The target is a GIY-YIG nuclease family protein from a Candidatus Bathyarchaeota archaeon.

Target sequence: MMSKGVYTVILELSSGKSIRVGRLGILAFDKGFYGYTGSAMGRGGFSLEGRISRYLRRNIQKPFWHIDYLLLESRLEAVVYAESDRSFEHTVACMLSRDAKPIIGFGSSDCRYGCRSHLHYLGLDPSLAVDAVVSIYRGLNLEPRVICEERFLNRRGLR

Starting minibinder sequence: MLEKLERILYKYENGPPDDPESRKEALRVTRKIVDENIPEKYVLPVLMLADESGDEKLAKKARKRYKELMKKYGLKIDEEEFELYAGLR

Computed backbone of the complex, before any changes:
Amino acid sequence: MMSKGVYTVILELSSGKSIRVGRLGILAFDKGFYGYTGSAMGRGGFSLEGRISRYLRRNIQKPFWHIDYLLLESRLEAVVYAESDRSFEHTVACMLSRDAKPIIGFGSSDCRYGCRSHLHYLGLDPSLAVDAVVSIYRGLNLEPRVICEERFLNRRGLR
Amino acid sequence: MLEKLERILYKYENGPPDDPESRKEALRVTRKIVDENIPEKYVLPVLMLADESGDEKLAKKARKRYKELMKKYGLKIDEEEFELYAGLR
């Protein structure tokens, strides 16, 4: 059985760059850390295991979703995730927008909840980036876990 | 038809949509395009969408089409990824 929940992938851009992000066009990104928040409330590829495995494997041969384009240009720093039988991704994204710059329109096409973005700039310090996300999860009474890509795969039997 | 597919797939980027109408449209669009030679970038998303739909006949067809199209485009098939994305794990 695949787990349900919410996750935030923390990605590093080691320099400023312009990236074509699907239909959003070319976006300019500053150097630093970015958090992409998504839902894993489906099955298979849309489960927590499926979503996280896709990002950890980074075996994206042809990008389609907004996050795919960013993954190809960045380094994975961490994945923060929590199991939940309820959806939290919009709440996390909204809370992040209070203190972190949203990348407008990223991951939020046709969003009914009024979310401006699911991608946020988290600054230049990786520890502060992770801590900011974890703090939000804890404030929502979630049990966040933080993984490096290899350790999550081993613990969940994704190998 | 591809524009409808893209719009639906973007709704799935952050999880299956909550509303039944979007899920019904996803099923309808997927049924229409599963037999077509769709562009390479949609091949994996369509497999995932078909599995999420709950229509087992569509999911089986999408698994077959995935392998056919991946071979056609010269893309590598990782069996563990296929099983995960096809909902077989």

All structures and binding outcomes described here are computational predictions, and none has been measured experimentally.

## Step 1: Leu75→Glu

The binder mutation Leu75→Glu is predicted to be affinity-reducing. The loop residue Leu75 rests against target Gln61. Glutamate forms a hydrogen bond to that residue instead, but the backbone hydrogen bond from neighbouring binder Lys76 to Gln61 disappears. The new polar contact appears to be a poor exchange, and the starting design remains the current lead.

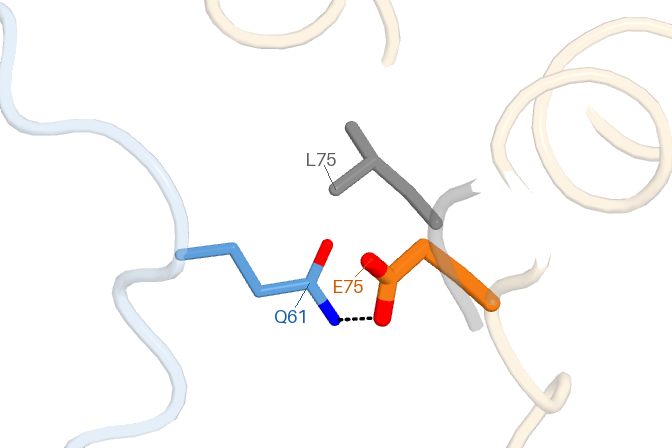
Leu75→Glu beside target Gln61, with the old side chain in gray, the new one in orange and the target in blue. Throughout, dashed lines are the polar contacts of just the one model drawn; only those that persist from model to model count as bonds in the text.

## Step 2: Leu9→Asn

For Leu9→Asn, the model indicates impaired binding. In helix 1, Leu9 lies against target Phe64 and hydrogen-bonds through its backbone to target Trp65. Asparagine retains only the Phe64 contact, while binder Tyr10 and Pro45 also lose packing on this aromatic pair. A polar amide probably suits the surface less well, and leucine is kept.

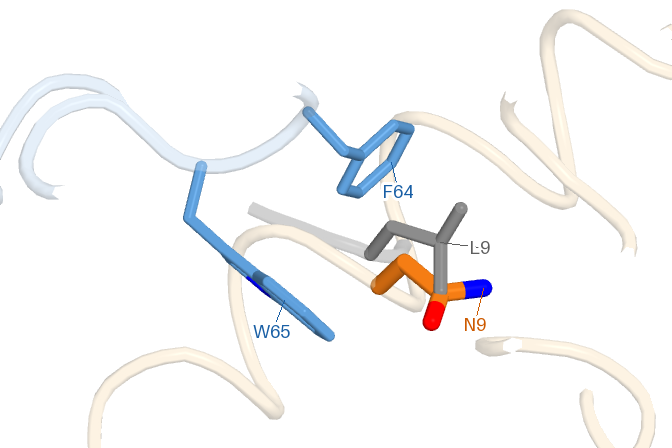
Leu9→Asn with target Phe64 and Trp65.

## Step 3: Leu44→Trp

The Leu44→Trp variant is expected to keep roughly the affinity of the current lead. Either side chain at this helix 3 position only grazes target Arg54, so the larger ring finds little to engage. Elsewhere, binder Glu13 gains contacts while Tyr12, Pro16 and Asp51 lose some. The mutation is not adopted.

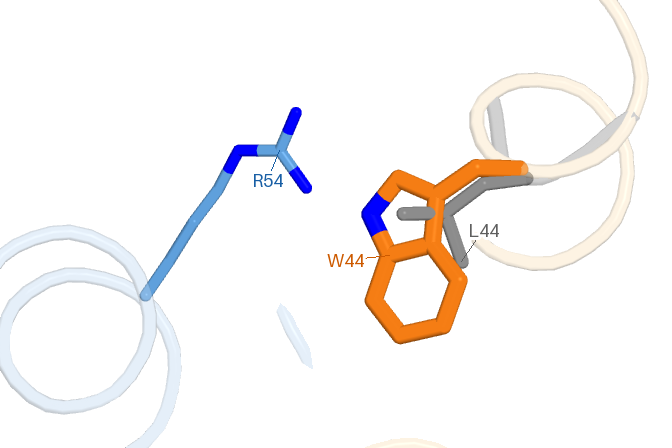
Leu44→Trp with target Arg54.

## Step 4: Glu6→Gln/Glu13→Asp

The computed annotation for Glu6→Gln/Glu13→Asp, both in helix 1, is affinity-reducing. Neutral Gln6 still touches target Phe64 but loses the salt bridge to target Arg23. Asp13 retains contacts with target Tyr36, Arg51 and Trp65, yet the shorter side chain no longer reaches His66 or the backbone of Ile67. Either loss could be responsible, and both glutamates stay.

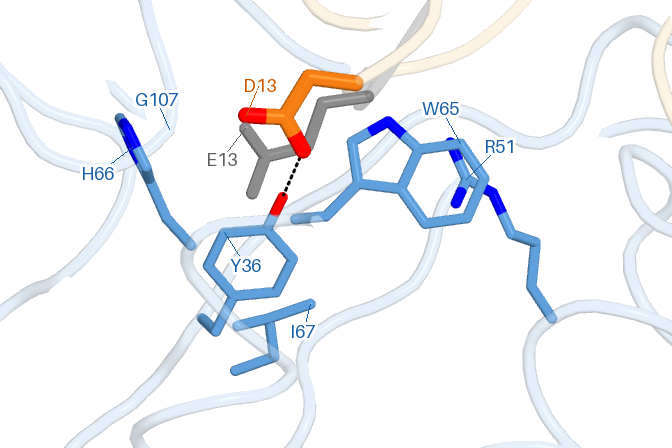
Glu13→Asp with target Tyr36, Arg51, Trp65, His66 and Ile67.

## Step 5: Asp18→Gln/Glu52→Lys

Modelling of Asp18→Gln/Glu52→Lys gives severely impaired binding. In the current lead, loop residue Asp18 hydrogen-bonds to target Tyr113, while Glu52 in helix 3 contacts target Phe46 and the backbone of Arg43. The variant cannot be placed reliably on the target, so its contacts are unknown. Repulsion between lysine and Arg43 is plausible, but the mutations' effects cannot be separated. Both are discarded.

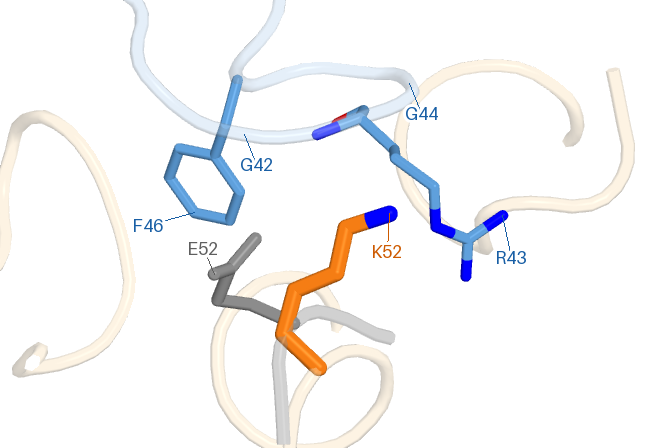
Glu52→Lys with target Gly42, Arg43, Gly44 and Phe46.

## Step 6: Asn14→Lys/Met70→Thr

The Asn14→Lys/Met70→Thr variant is predicted to lose affinity. Loop residue Asn14 hydrogen-bonds to target Tyr36 and the backbone of Gly107. Lysine gives up these bonds, although it pairs backbones with target Ser39. In helix 4, threonine removes a marginal contact with target Gln61. Loss of the amide seems the likelier cause, but it is not tested alone, and neither mutation is kept.

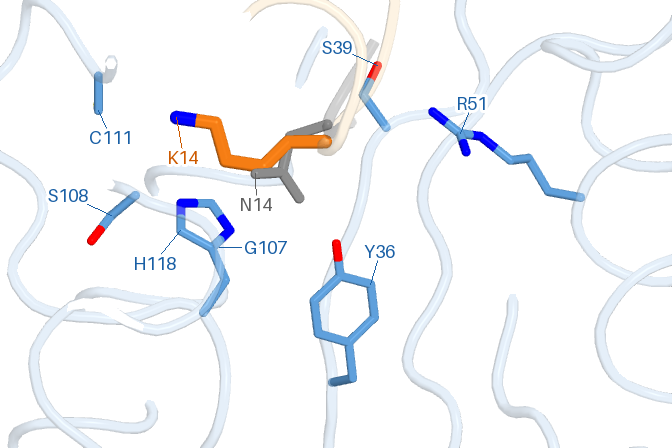
Asn14→Lys with target Tyr36, Ser39, Gly107 and His118.

## Step 7: Asp19→Ser

Asp19→Ser is predicted to be essentially affinity-neutral. Neither residue at this loop position makes a persistent contact with the target, which probably explains the tolerance. Binder Tyr10 loses its packing against target Arg23 at little apparent cost. The current lead is unchanged.

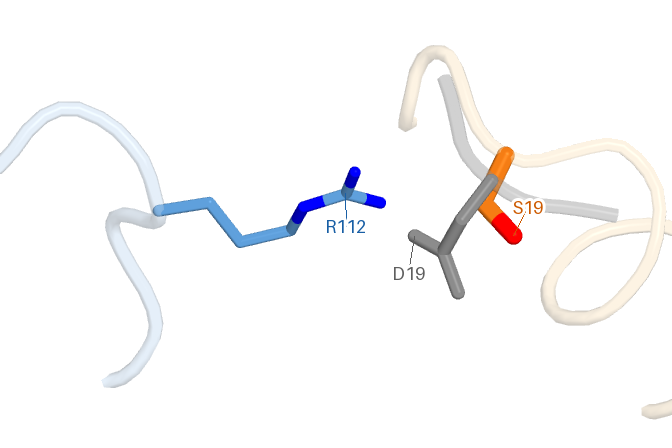
Asp19→Ser with target Arg112.

## Step 8: Pro45→Asp

The model output for Pro45→Asp is greatly impaired binding. The proline ring in helix 3 sits against target Trp65, which aspartate scarcely reaches. Binder Asn14, Asp18 and Glu40 also lose contacts, although new ones appear elsewhere. A carboxylate is probably a poor substitute for a nonpolar ring beside the indole, and proline is retained.

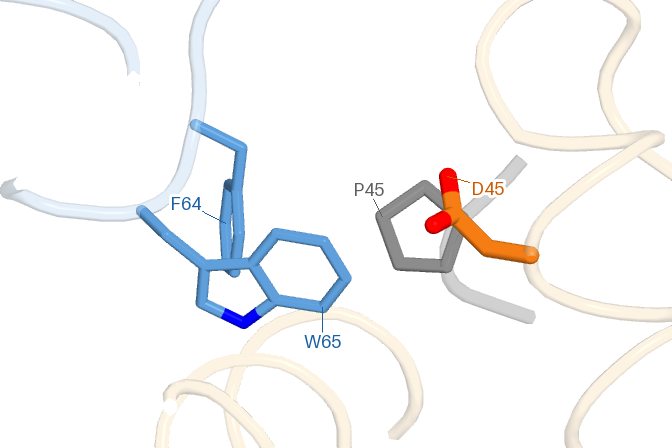
Pro45→Asp with target Phe64 and Trp65.

## Step 9: Glu40→Met

The Glu40→Met variant is expected to lose affinity. Both side chains at this helix 3 position lie against target Lys62, but methionine cannot complement its positive charge. The backbone hydrogen bond from binder Lys76 to target Gln61 is also lost. Both effects may contribute, and the mutation is set aside.

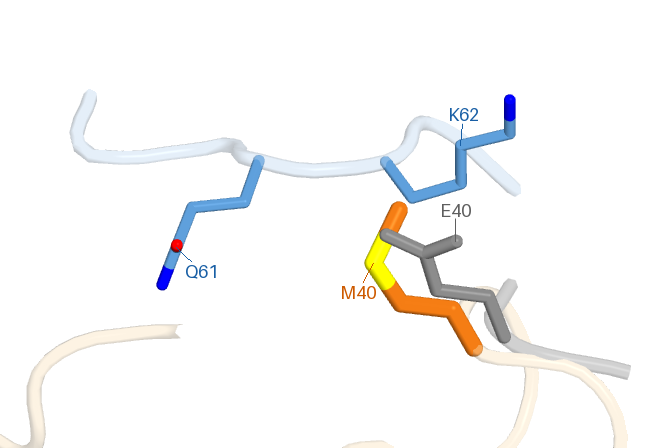
Glu40→Met with target Gln61 and Lys62.

## Step 10: Lys41→Asn

The computed annotation for Lys41→Asn is affinity-enhancing. Lys41 in helix 3 only brushes target Lys62, Pro63 and Phe64, whereas asparagine settles against Lys62. Removing a positive charge beside that lysine plausibly permits a closer fit. Packing on target Arg23 also passes from binder Tyr10 to Glu6. This variant becomes the current lead.

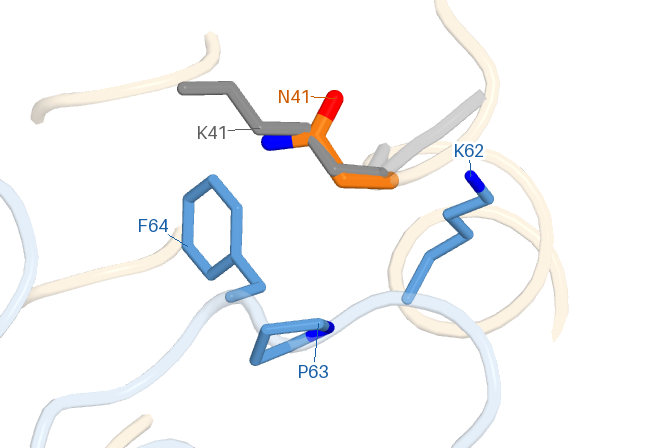
Lys41→Asn with target Lys62, Pro63 and Phe64.

## Step 11: Glu13→Gly

For Glu13→Gly, the model indicates impaired binding. Glycine hydrogen-bonds through its backbone to target Tyr36 and Arg51, but loses the packing on Trp65 and His66 and the bond to the His66 backbone. Together with the earlier aspartate variant, this suggests that the reach of glutamate matters here. Glu13 stays.

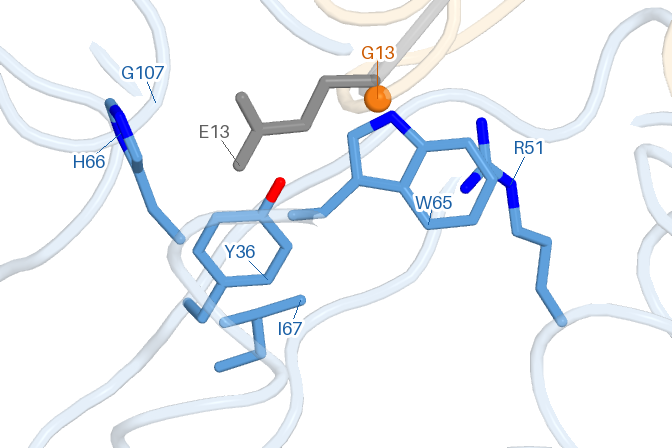
Glu13→Gly with target Tyr36, Arg51, Trp65 and His66.

## Step 12: Lys76→Gly

The Lys76→Gly variant is predicted to suffer a large loss of affinity. Lys76 bonds to target Gln61 through its backbone, yet glycine holds no lasting target contact. Distant contacts made by binder Glu13 and Asn14 also disappear. Glycine may make the loop too flexible to present its backbone, unsettling the wider interface. It is not carried forward.

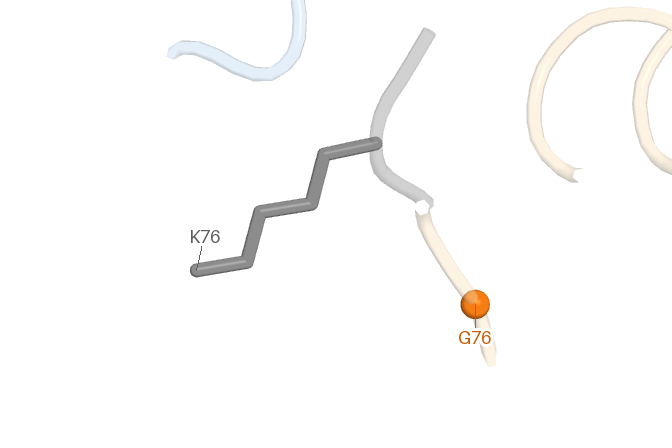
Lys76→Gly, with the previous binder superimposed on the new pose and no target residue near enough to be drawn.

## Step 13: Leu75→Asn

Leu75→Asn is predicted to be affinity-reducing. In the current lead, leucine contacts target Gln61 and Lys62, whereas asparagine only skims Gln61. Binder Glu40 loses its salt bridge to Lys62, and binder Lys76 its backbone bond to Gln61. Since both polar replacements of Leu75 break that bond, its nonpolar packing probably positions the loop. Leucine remains.

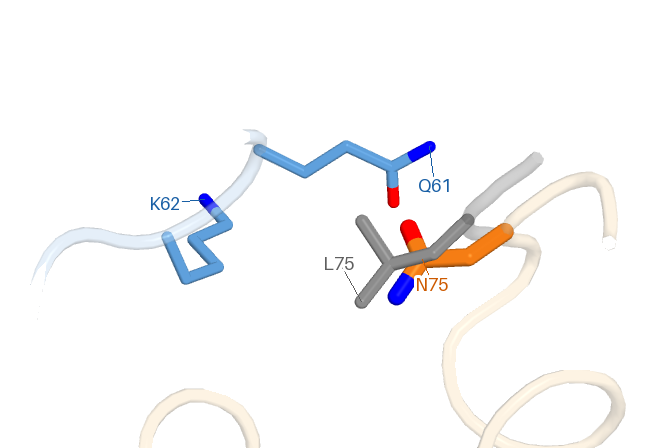
Leu75→Asn with target Gln61 and Lys62.

## Step 14: Leu84→Ile

Modelling of Leu84→Ile gives improved binding. In helix 5, the packing of leucine against target Met2 and Gly50 gives way to a hydrogen bond between the backbones of Ile84 and target Gly45. Binder Asn14 gains contacts with target Ser39 and Met41, while binder Lys11 and Glu13 lose some. Altered branching may reseat the helix, although these mixed changes do not clearly explain the gain. Ile84 joins Asn41 in the current lead.

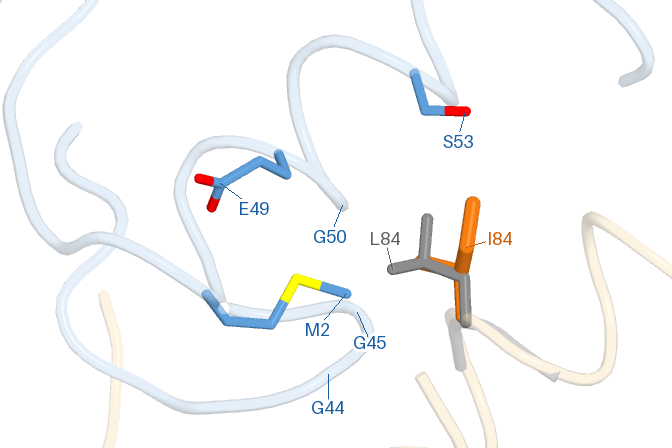
Leu84→Ile with target Met2, Gly45, Gly50 and Ser53.

## Step 15: Pro16→Met/Asp51→Ser

The Pro16→Met/Asp51→Ser variant is expected to gain affinity. Loop residue Pro16 hardly reaches target Met41 and Gly42, whereas the longer methionine packs against both. In helix 3, Ser51 gives up a salt bridge to target Arg43. Binder Lys11, Tyr12 and Glu13 gain contacts as Asn14 loses those it recently acquired. Better loop packing may outweigh the lost charge pair, but neither mutation can be credited alone. Both enter the current lead.

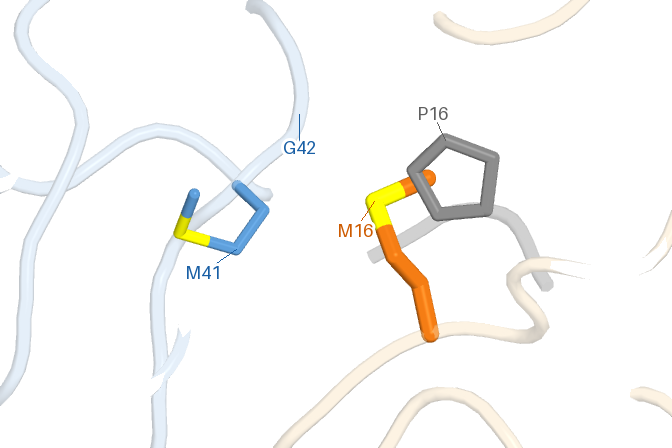
Pro16→Met with target Met41 and Gly42.

## Step 16: Tyr12→His

The computed annotation for Tyr12→His is strongly affinity-reducing. Tyr12 in helix 1 lies against target Phe46 and bonds through its backbone to target Arg51, and histidine maintains neither interaction. Adjacent binder Glu13 also loses contacts and approaches the like-charged target Glu89. The larger, less polar tyrosine ring appears to anchor this segment, and it is retained.

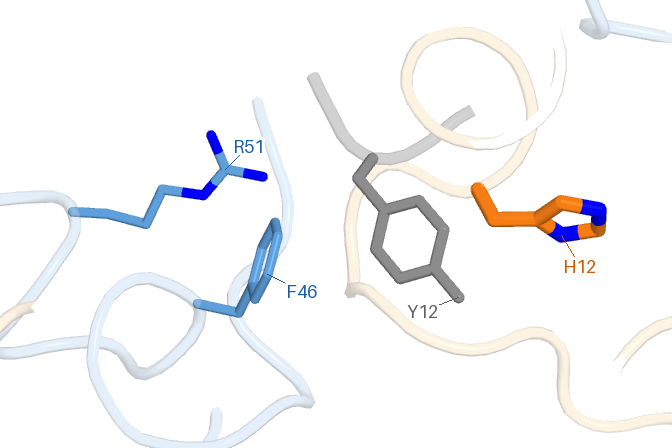
Tyr12→His with target Phe46 and Arg51.

## Step 17: Met48→Gln/Glu81→Asp

The model output for Met48→Gln/Glu81→Asp is severely impaired binding. In helix 3, glutamine keeps contact with target Phe46 and Trp65, loses Gly45, and adds hydrogen bonds to Arg51 and Arg54. In helix 5, the shorter Asp81 preserves the salt bridge to target Arg57 but no longer reaches Asn59. Binder Tyr12 also loses its contacts. The added hydrogen bonds apparently fail to compensate, though responsibility cannot be assigned to either mutation. Both are dropped.

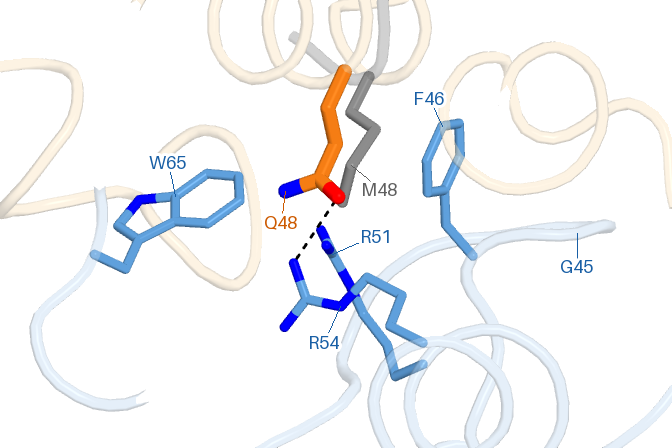
Met48→Gln with target Gly45, Phe46, Arg51, Arg54 and Trp65.

## Step 18: Asp78→Glu

The Asp78→Glu variant is predicted to keep about the affinity of the current lead. Loop residue Asp78 forms a salt bridge with target Arg57, whereas glutamate merely grazes target Asn59. The bridge may be dispensable because binder Glu80 and Glu81 also supply negative charge nearby. The mutation is not adopted.

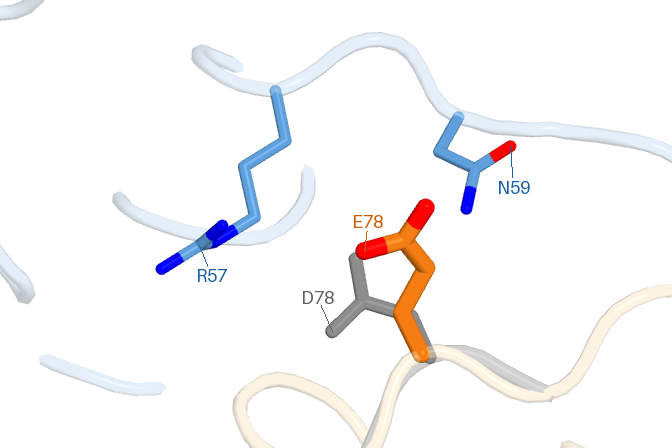
Asp78→Glu with target Arg57 and Asn59.

## The final design and the target's preferences

The best design carries Pro16→Met/Lys41→Asn/Asp51→Ser/Leu84→Ile. It is predicted to bind far better than the starting design, and its interface is modelled with confidence.

Final sequence: MLEKLERILYKYENGMPDDPESRKEALRVTRKIVDENIPENYVLPVLMLASESGDEKLAKKARKRYKELMKKYGLKIDEEEFEIYAGLR

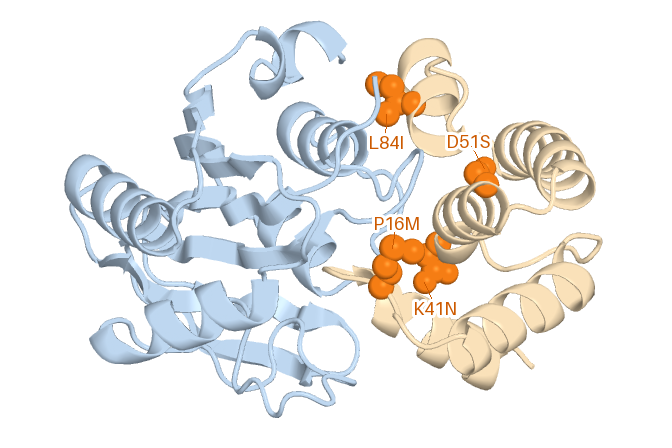
The final complex, with the target in pale blue, the binder in pale orange and side chains that differ from the start as orange spheres.

The predictions favor a binder that covers target Phe46, Phe64 and Trp65 with nonpolar or aromatic side chains, here Leu9, Tyr12, Pro45 and Met48. Beside this core, they favor a full-length glutamate at binder position 13 to reach target His66, and probably an amide at position 14. Near target Gln61 and Lys62, the preferred binder residues are an acidic Glu40, a neutral Asn41 in place of lysine, a nonpolar Leu75 and a residue at 76 that holds its backbone in place. Binder positions 78, 80 and 81 offer acidic groups to target Arg57, although the salt bridge from 78 seems expendable.

Isoleucine is favored over leucine at binder position 84, where it finally rests against target Ser53, and binder Met16 is favored in combination with Ser51. The predictions argue against polar substitutions on the target's aromatic surface or at binder position 75, against glycine at 13 or 76 and, less certainly, against a positive charge at 52.